Shaping a nanobody to a helical face of a BLUF domain

The site on this BLUF domain-containing protein from Flavobacteriaceae mixes two kinds of chemistry. Its helices present nonpolar side chains among serines and threonines, and the adjoining loop is polar and carries charges. A binder has to cover the greasy parts without burying polar groups that have no partner. All structures and outcomes here are model predictions rather than experimental results.

Target sequence: MIFQLTYRSKAVETINSKDLDNILQTARAVNSSLNITGCLVFFNNLFFQLLEGDQNSVTSLFSAIKTDHRHTNVELLVQEPTEDRLFPNWGMAYYPVNDKEVGKPEFEQFKRNLILLSDFSEAKTITEIRFWNEVKKKVLGF

Starting nanobody: QVQLQESGGGLVQAGGSLRLSCAASGNPDSFAFMGWYRQAPGKEREFVAAIFYHGITAYADSVKGRFTISRDNAKNTVYLQMNSLKPEDTAVYYCASNLGQYWGQGTQVTVSS

The two are predicted to dock like this:
Amino acid sequence: MIFQLTYRSKAVETINSKDLDNILQTARAVNSSLNITGCLVFFNNLFFQLLEGDQNSVTSLFSAIKTDHRHTNVELLVQEPTEDRLFPNWGMAYYPVNDKEVGKPEFEQFKRNLILLSDFSEAKTITEIRFWNEVKKKVLGF
Amino acid sequence: QVQLQESGGGLVQAGGSLRLSCAASGNPDSFAFMGWYRQAPGKEREFVAAIFYHGITAYADSVKGRFTISRDNAKNTVYLQMNSLKPEDTAVYYCASNLGQYWGQGTQVTVSS
């Protein structure tokens, strides 16, 4: 049994690339040790994340995420049990892009990759569908 | 303001043991997660171990079975017991809180062959 949740939040205005690198390094190591998988998207000072794994581990990680002062307005959107992982081989993914990079080739490639991942994924749960809907709306422009 | 103070580093022979301590003070919201990272000269900082407030622990593969993290919530102190030390464990060890948001000054661990 896999527990899933998805949330969104707003990064603090002072967040910088060092903060984002530290977040990513910690997330990869901790998530791997706890067998937590998922996806983290960062765009225009917004975080979107889906987490999946053992319920105690996911809940404990989210409790630490909620108290992280590098973001605010942490909003849990959906959580539920499921039988399968959406991202079984995916630890974390993230793209540190702001509005000033819209239209650049690197950002367009990031968007194409997310569109492809969304289309290839067979989202089944409310949590998975909500995660992709948030990302499509805020990052991909749908 | 969060403050983290490491202690317990030093020089030890390979196969030996050391116990690191990290005393934390400041906003208790920042202590839901406490952890240890290390940085060897010329290398990037790497994760070693973490412990959540309610006792769930995580370890890097390179230290599993040799290192044990624990915490005393009453003292806001986190401990790293390091056994079977290898020269590869030589590094400055940093205490960190809240998913890497706050860092201590570091304590040197040197493992001689």
């Amino acid at each position: 049994m896999i527990f899933q949740l998805t949330y969104r939040s707003k990064a603090v205005e002072t967040i910088n690339s060092k903060d984002l690198d530290n977040i990513l390094q910690t997330a990869r190591a901790v998530n791997s040790s706890l067998n937590i998988t998922g996806c983290l998207v960062f765009f225009n000072n917004l975080f979107f994340q889906l987490l999946e794994g053992d319920q105690n581990s996911v809940t404990s990680l989210f409790s630490a995420i909620k108290t992280d002062h590098r973001h605010t307005n942490v909003e849990l959107l959906v959580q539920e049990p499921t039988e399968d992982r959406l991202f079984p081989n995916w630890g974390m993914a993230y793209y540190p892009v702001n509005d000033k990079e819209v239209g650049k080739p690197e950002f367009e490639q990031f968007k194409r990759n997310l569109i492809l991942l969304s289309d290839f994924s067979e989202a089944k749960t409310i949590t998975e569908i909500r995660f992709w809907n948030e990302v499509k709306k805020k990052v991909l422009g749908f | 303001q969060v403050q983290l103070q490491e202690s317990g580093g030093g020089l030890v022979q390979a196969g030996g043991s050391l116990r690191l301590s990290c005393a934390a003070s400041g906003n208790p919201d920042s202590f839901a997660f406490m952890g240890w990272y290390r940085q060897a000269p010329g290398k990037e900082r790497e994760f070693v171990a973490a412990i959540f407030y309610h006792g769930i622990t995580a370890y890097a593969d390179s230290v599993k079975g040799r290192f044990t993290i624990s915490r005393d919530n009453a003292k806001n102190t986190v401990y790293l017991q390091m056994n079977s030390l290898k020269p590869e464990d030589t590094a400055v060890y940093y205490c960190a809180s809240n998913l890497g948001q706050y860092w201590g000054q570091g304590t040197q661990v040197t493992v001689s062959s």

Numbering is sequential along each chain, not by an antibody scheme. At the start, the binder's CDR2 lies across the target's helices, with F52 against target V30, L34, S60, L61 and A64. CDR3 runs from target A64 and I65 to loop residues H69 and R70. Each step modifies the working design, the best so far, and is compared with it. Replacements always refer to the binder.

Step 1. With H54S, predicted affinity increases greatly. The CDR2 histidine has no consistent contact with the target, whereas serine forms a hydrogen bond to target S60. A short hydroxyl side chain probably fits this polar spot better than an imidazole ring. S54 becomes part of the working design.

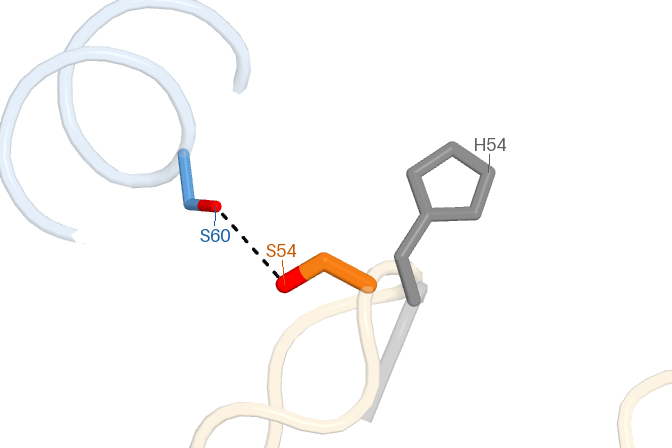
H54S beside target S60, with the old side chain in gray, the new one in orange and target residues in blue. The close-ups each come from a single predicted structure, whose polar contacts are dashed; the text counts only contacts that most of the models share.

Step 2. A58K+Y59F+Y102E is predicted to bind far more weakly, and no reliable complex emerges. Binder A58 normally rests against target V30 and L34, an awkward setting for a long, charged lysine. Binder Y59 bonds to target S33 through the backbone, which phenylalanine could in principle preserve, while Y102E removes the tyrosine that bonds to target H69. Lysine is a plausible culprit, but the effects cannot be separated.

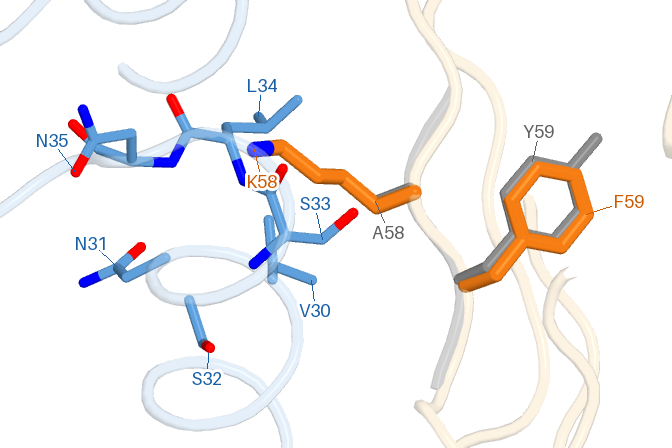
A58K and Y59F overlaid on the earlier pose, near target V30, S33 and L34.

Step 3. For F33I+S54I+L99N, predicted affinity falls sharply. The variant cannot be placed with confidence, so only the old contacts offer clues. Binder F33 only grazes the target, but isoleucine at 54 cannot keep the side-chain hydrogen bond to target S60. Asparagine at 99 also substitutes a polar amide for the leucine lying against target A64 and I65. Either loss could be costly.

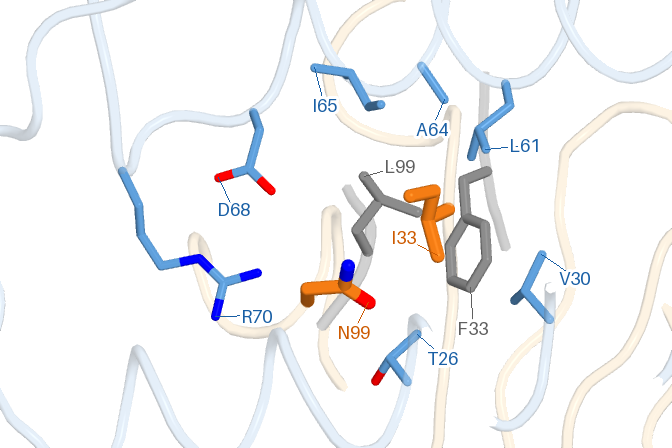
L99N and F33I, with target T26, V30, A64 and I65 among the residues drawn.

Step 4. L99V is strongly disfavored by the calculation. Valine keeps the backbone hydrogen bond to target R70 but leaves A64 and I65 for target I23 and T26. New contacts appear elsewhere, including binder F33 against target T26, without making up the difference. Valine is shorter than leucine and branches closer to the backbone, so the likely problem is reach: being hydrophobic is not enough here.

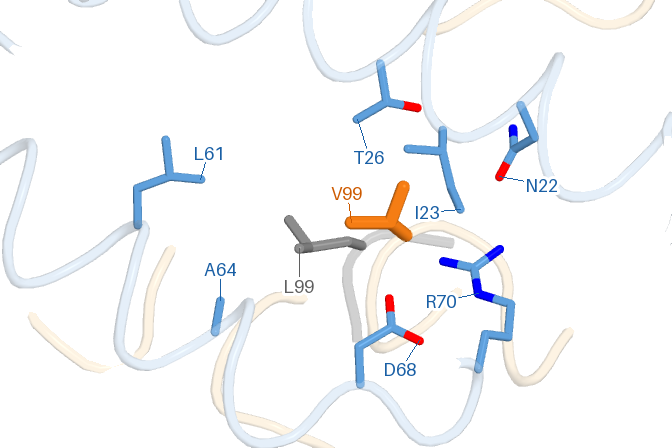
L99V among target residues including I23, T26, A64 and R70.

Step 5. The modelled interaction gets much weaker with A32N+N98P+G100S, which yields no dependable binding geometry. Binder A32 had touched target A64, N98 had bonded to the backbone of target T67, and G100 had skimmed target N22 and R70. Proline removes the N98 amide and restricts the backbone, while replacing glycine restricts it further. CDR3 may be distorted, though no single replacement can be blamed.

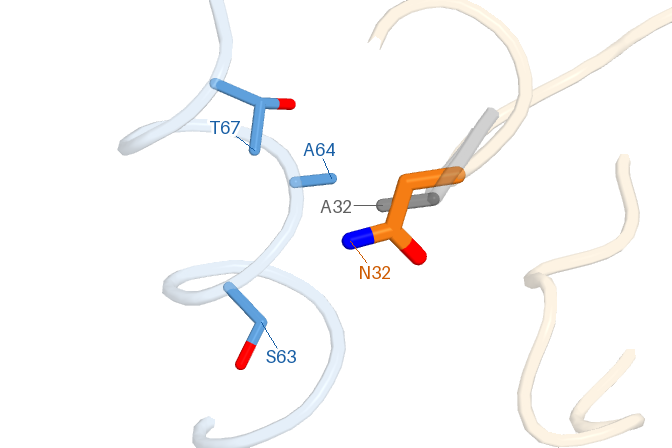
A32N beside target S63, A64 and T67.

Step 6. F33K+S54H+G100A lowers predicted affinity by a wide margin, leaving the pose uncertain. Restoring histidine at 54 undoes the gain of step 1, the serine bonded to target S60. Lysine at 33 would also bring a charge near nonpolar target V30 and A64, and alanine adds a methyl group at the flexible glycine. Their own costs remain unknown.

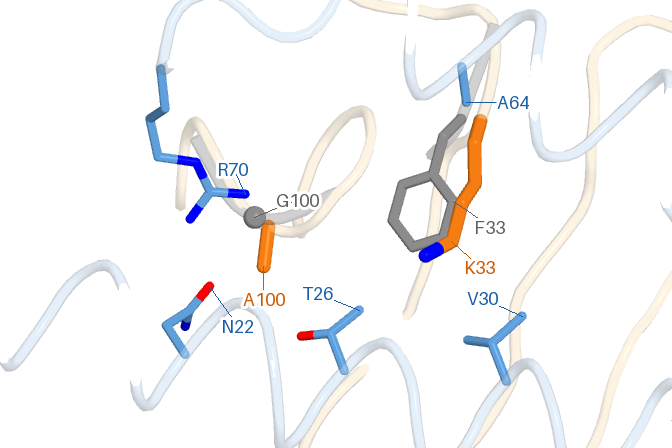
F33K and G100A with target N22, T26, V30, A64 and R70.

Step 7. D29E+I56V+N98S is predicted to bind more tightly. In CDR1, D29 had only brushed target T67, while the longer glutamate lies against it, with a backbone hydrogen bond as well. Binder position 56 shifts from target L34 and N56 to target N56 and S60. Serine at 98 gives up the bond to the T67 backbone and only lightly meets target D68 and R70, so that bond appears dispensable. The credit cannot be divided, and all three replacements are carried forward.

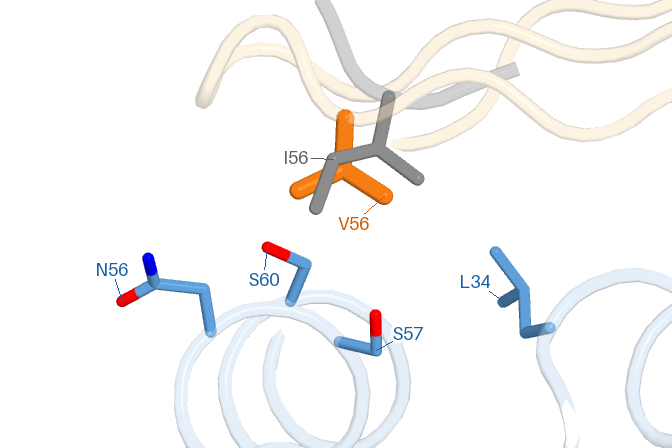
I56V beside target L34, N56, S57 and S60.

Step 8. L99F leaves predicted affinity essentially unchanged. The ring keeps the contacts with target A64 and I65 and also reaches target T26, L61 and D68. However, the backbone hydrogen bond to target R70 disappears, and binder V56 loses touch with target N56. Gains and losses may simply cancel. There is evidently room for an aromatic ring, but the working design keeps leucine.

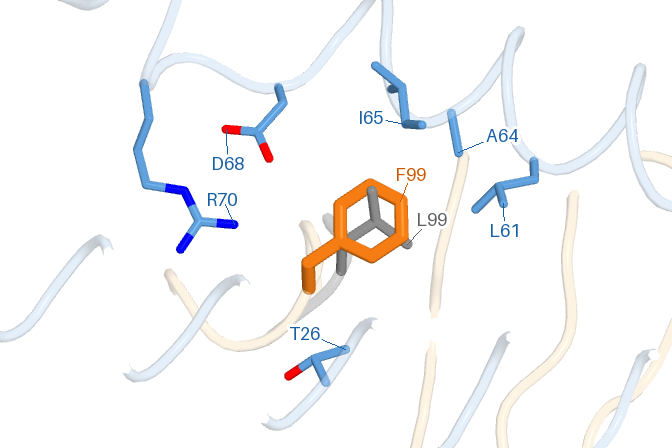
L99F with target T26, L61, A64, I65, D68 and R70.

Step 9. Predicted affinity decreases steeply with V56A, and the model no longer settles on a trustworthy complex. Binder V56 had fitted against target N56 and S60, and alanine lacks both of its methyl branches. Since isoleucine and valine are both accommodated, this CDR2 position seems to need some bulk to fill the space beside the helix.

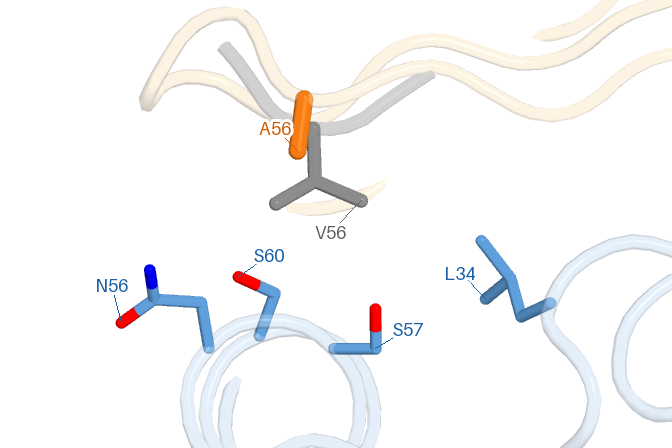
V56A overlaid on the earlier pose, near target L34, N56, S57 and S60.

Step 10. F33I+V56Y+Q101N is heavily disfavored by the calculation and has no well-defined pose. Isoleucine removes the binder ring touching target V30, tyrosine puts a much larger group beside target N56 and S60, and asparagine shortens the side chain reaching target H69 and R70. Crowding at binder position 56 is one reasonable explanation, but all three changes disturb existing contacts.

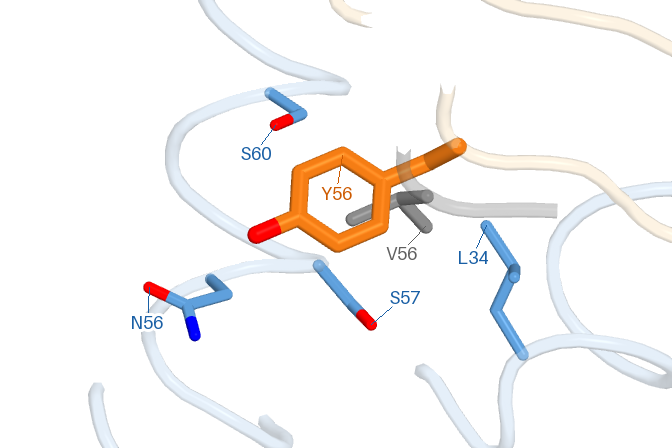
V56Y beside target L34, N56, S57 and S60.

Step 11. With S98P alone, the modelled interaction becomes far weaker and the binding mode doubtful. Binder S98 has only glancing contact with target D68 and R70, so lost contacts hardly explain this. More likely, proline's constrained ring and missing backbone NH alter CDR3 right beside L99. The proline may therefore have been enough to cause the drop in step 5.

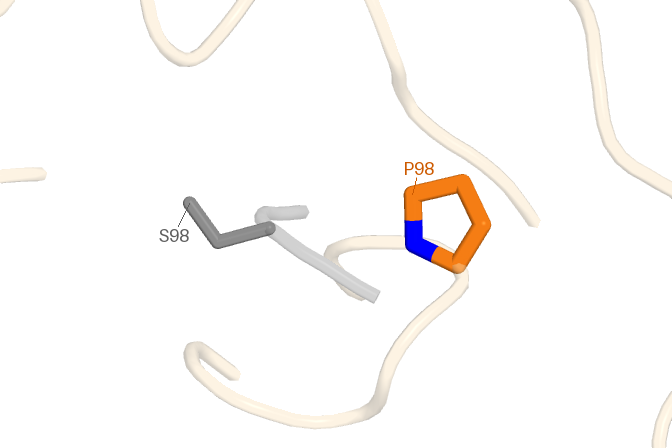
S98P overlaid on the earlier pose, with no target residue close enough to draw.

Step 12. F52T+A58T+L99E sends predicted affinity far down, with no credible placement on the target. Threonine cannot cover what binder F52 spans, from target L34 to S60, L61 and A64. A58T adds bulk and a hydroxyl next to target L34, and L99E would put a carboxylate against target A64 and I65. Each makes a nonpolar contact more polar, which probably explains the combined result without ranking the parts.

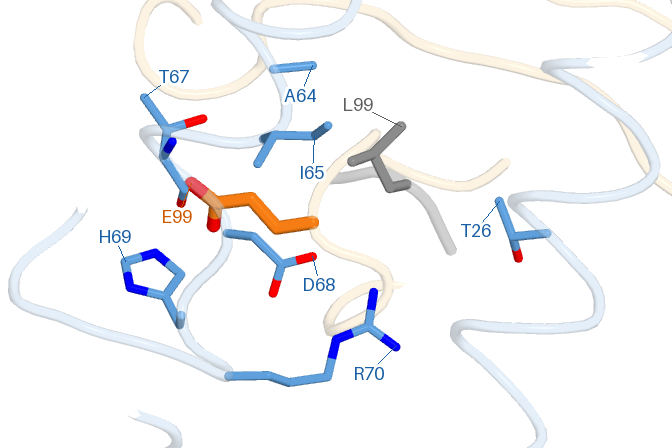
L99E overlaid on the earlier pose, near target residues including A64, I65 and D68.

Step 13. S54I by itself is predicted to bind more weakly. Isoleucine forfeits the hydrogen bond and makes only faint contact with target N56 and S60. Binder V56 picks up target L34, while binder F33 comes away from target V30. Together with step 1, this suggests that position 54 benefits from a small hydrogen-bonding group, which neither larger residue supplies.

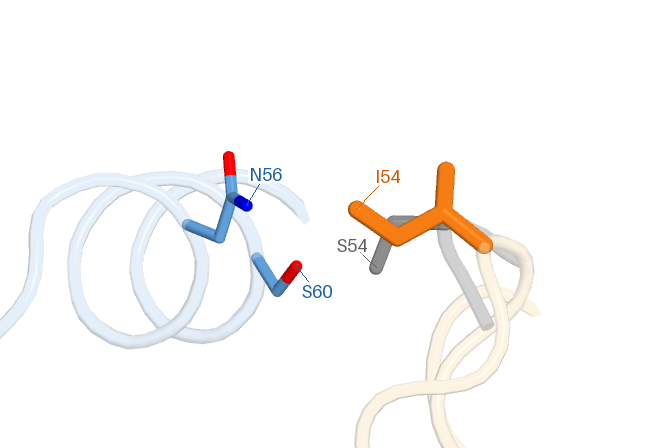
S54I beside target N56 and S60.

Step 14. For S30L+A32N+L99F, predicted affinity rises. Leucine at binder position 30 turns a marginal contact with target H69 into close packing, and N32 stays against target A64. F99 covers target T26, L61, A64 and I65, trading the backbone hydrogen bond to target R70 for bonds to N22 and T26. Binder E29 gains a hydrogen bond to target H69, and Q101 leaves H69 while gaining one to R70. Because L99F alone was neutral, the improvement seems to need one or both CDR1 replacements, perhaps in concert with the ring. All three enter the working design.

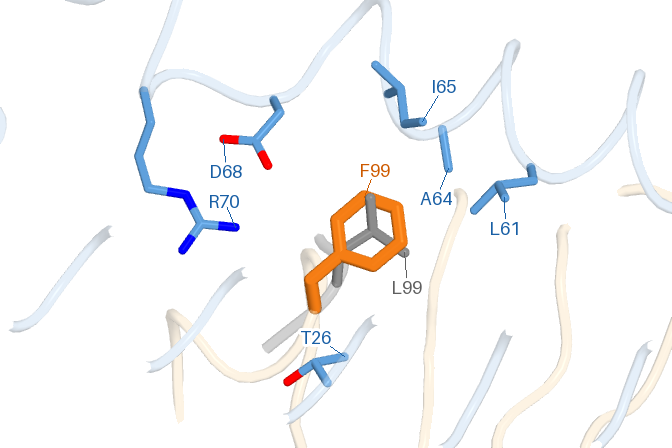
L99F among target T26, L61, A64, I65, D68 and R70.

Step 15. N32E+V56H+Q101W makes the modelled interaction much weaker, and a convincing complex is not found. Glutamate would set a charge beside target A64. Histidine replaces the compact valine now nestled against target L34, N56 and S60, and tryptophan removes the glutamine amide that bonds to target D68 and R70. Poor fit and lost polar partners could both contribute.

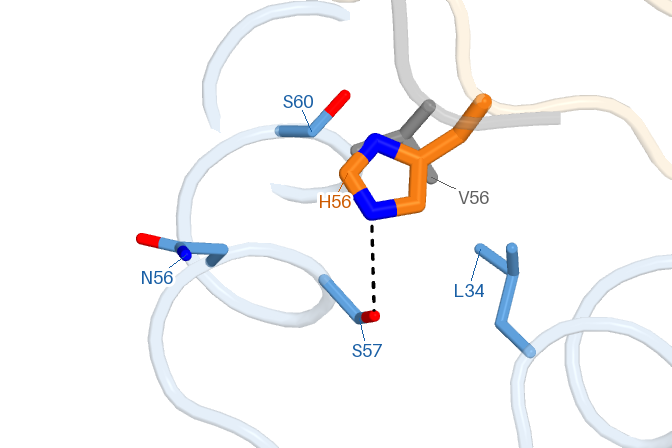
V56H beside target L34, N56, S57 and S60.

Step 16. Predicted affinity falls with N32T+S98A+F99L. Binder T32 touches target S63 as well as A64, but A98 makes no lasting contact. Leucine at 99 retreats to target A64 and I65, without the backbone bonds to N22 and T26. Binder Q101 and Y102 gain hydrogen bonds to target H69, while E29 loses its bond to H69, Y37 loses its bond to target T26, and F52 slips off target V30. Given step 8, the loss cannot simply be assigned to F99L. The working design stands.

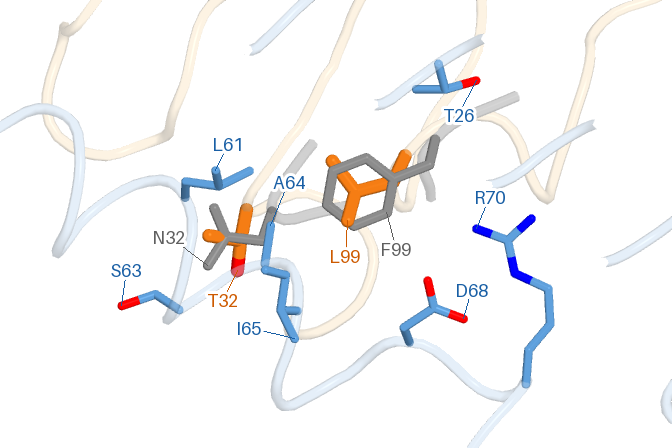
F99L and N32T, with target T26, L61, S63, A64 and I65 among the residues drawn.

The best design overall is that of step 14, D29E+S30L+A32N+H54S+I56V+N98S+L99F relative to the start. It is predicted to bind far more tightly than the starting nanobody, and its interface is modelled with confidence.

Final sequence: QVQLQESGGGLVQAGGSLRLSCAASGNPELFNFMGWYRQAPGKEREFVAAIFYSGVTAYADSVKGRFTISRDNAKNTVYLQMNSLKPEDTAVYYCASSFGQYWGQGTQVTVSS

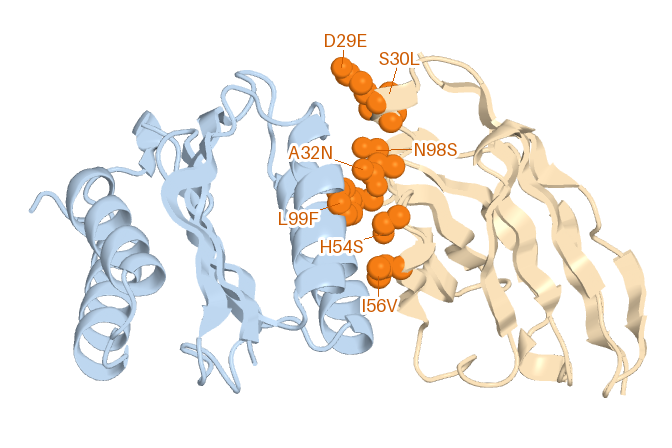
The final complex, with the target in pale blue, the binder in pale orange and side chains that differ from the start as orange spheres.

On this target, the predictions favor a nonpolar center with well-placed polar groups around it. Binder F52 and leucine or phenylalanine at 99 cover the helical surface around target L61, A64 and I65, while F33, F47 and the small A58 gather around target V30. The clearest single preferences are serine at 54 to pair with target S60, a side chain larger than alanine at 56 (valine or isoleucine serves), and more reach than valine at 99. At the target's loop, the favored design uses binder E29 and L30 against T67 and H69, and Q101 to bond with D68 and R70, although these were never varied alone. Binder Y37 and Y59 add hydrogen bonds to target T26 and S33.

The calculations argue directly against histidine or isoleucine at 54, alanine at 56, proline at 98 and valine at 99. Charges facing the nonpolar patch and rings at 56 also look unfavorable, but that evidence comes only from combined replacements.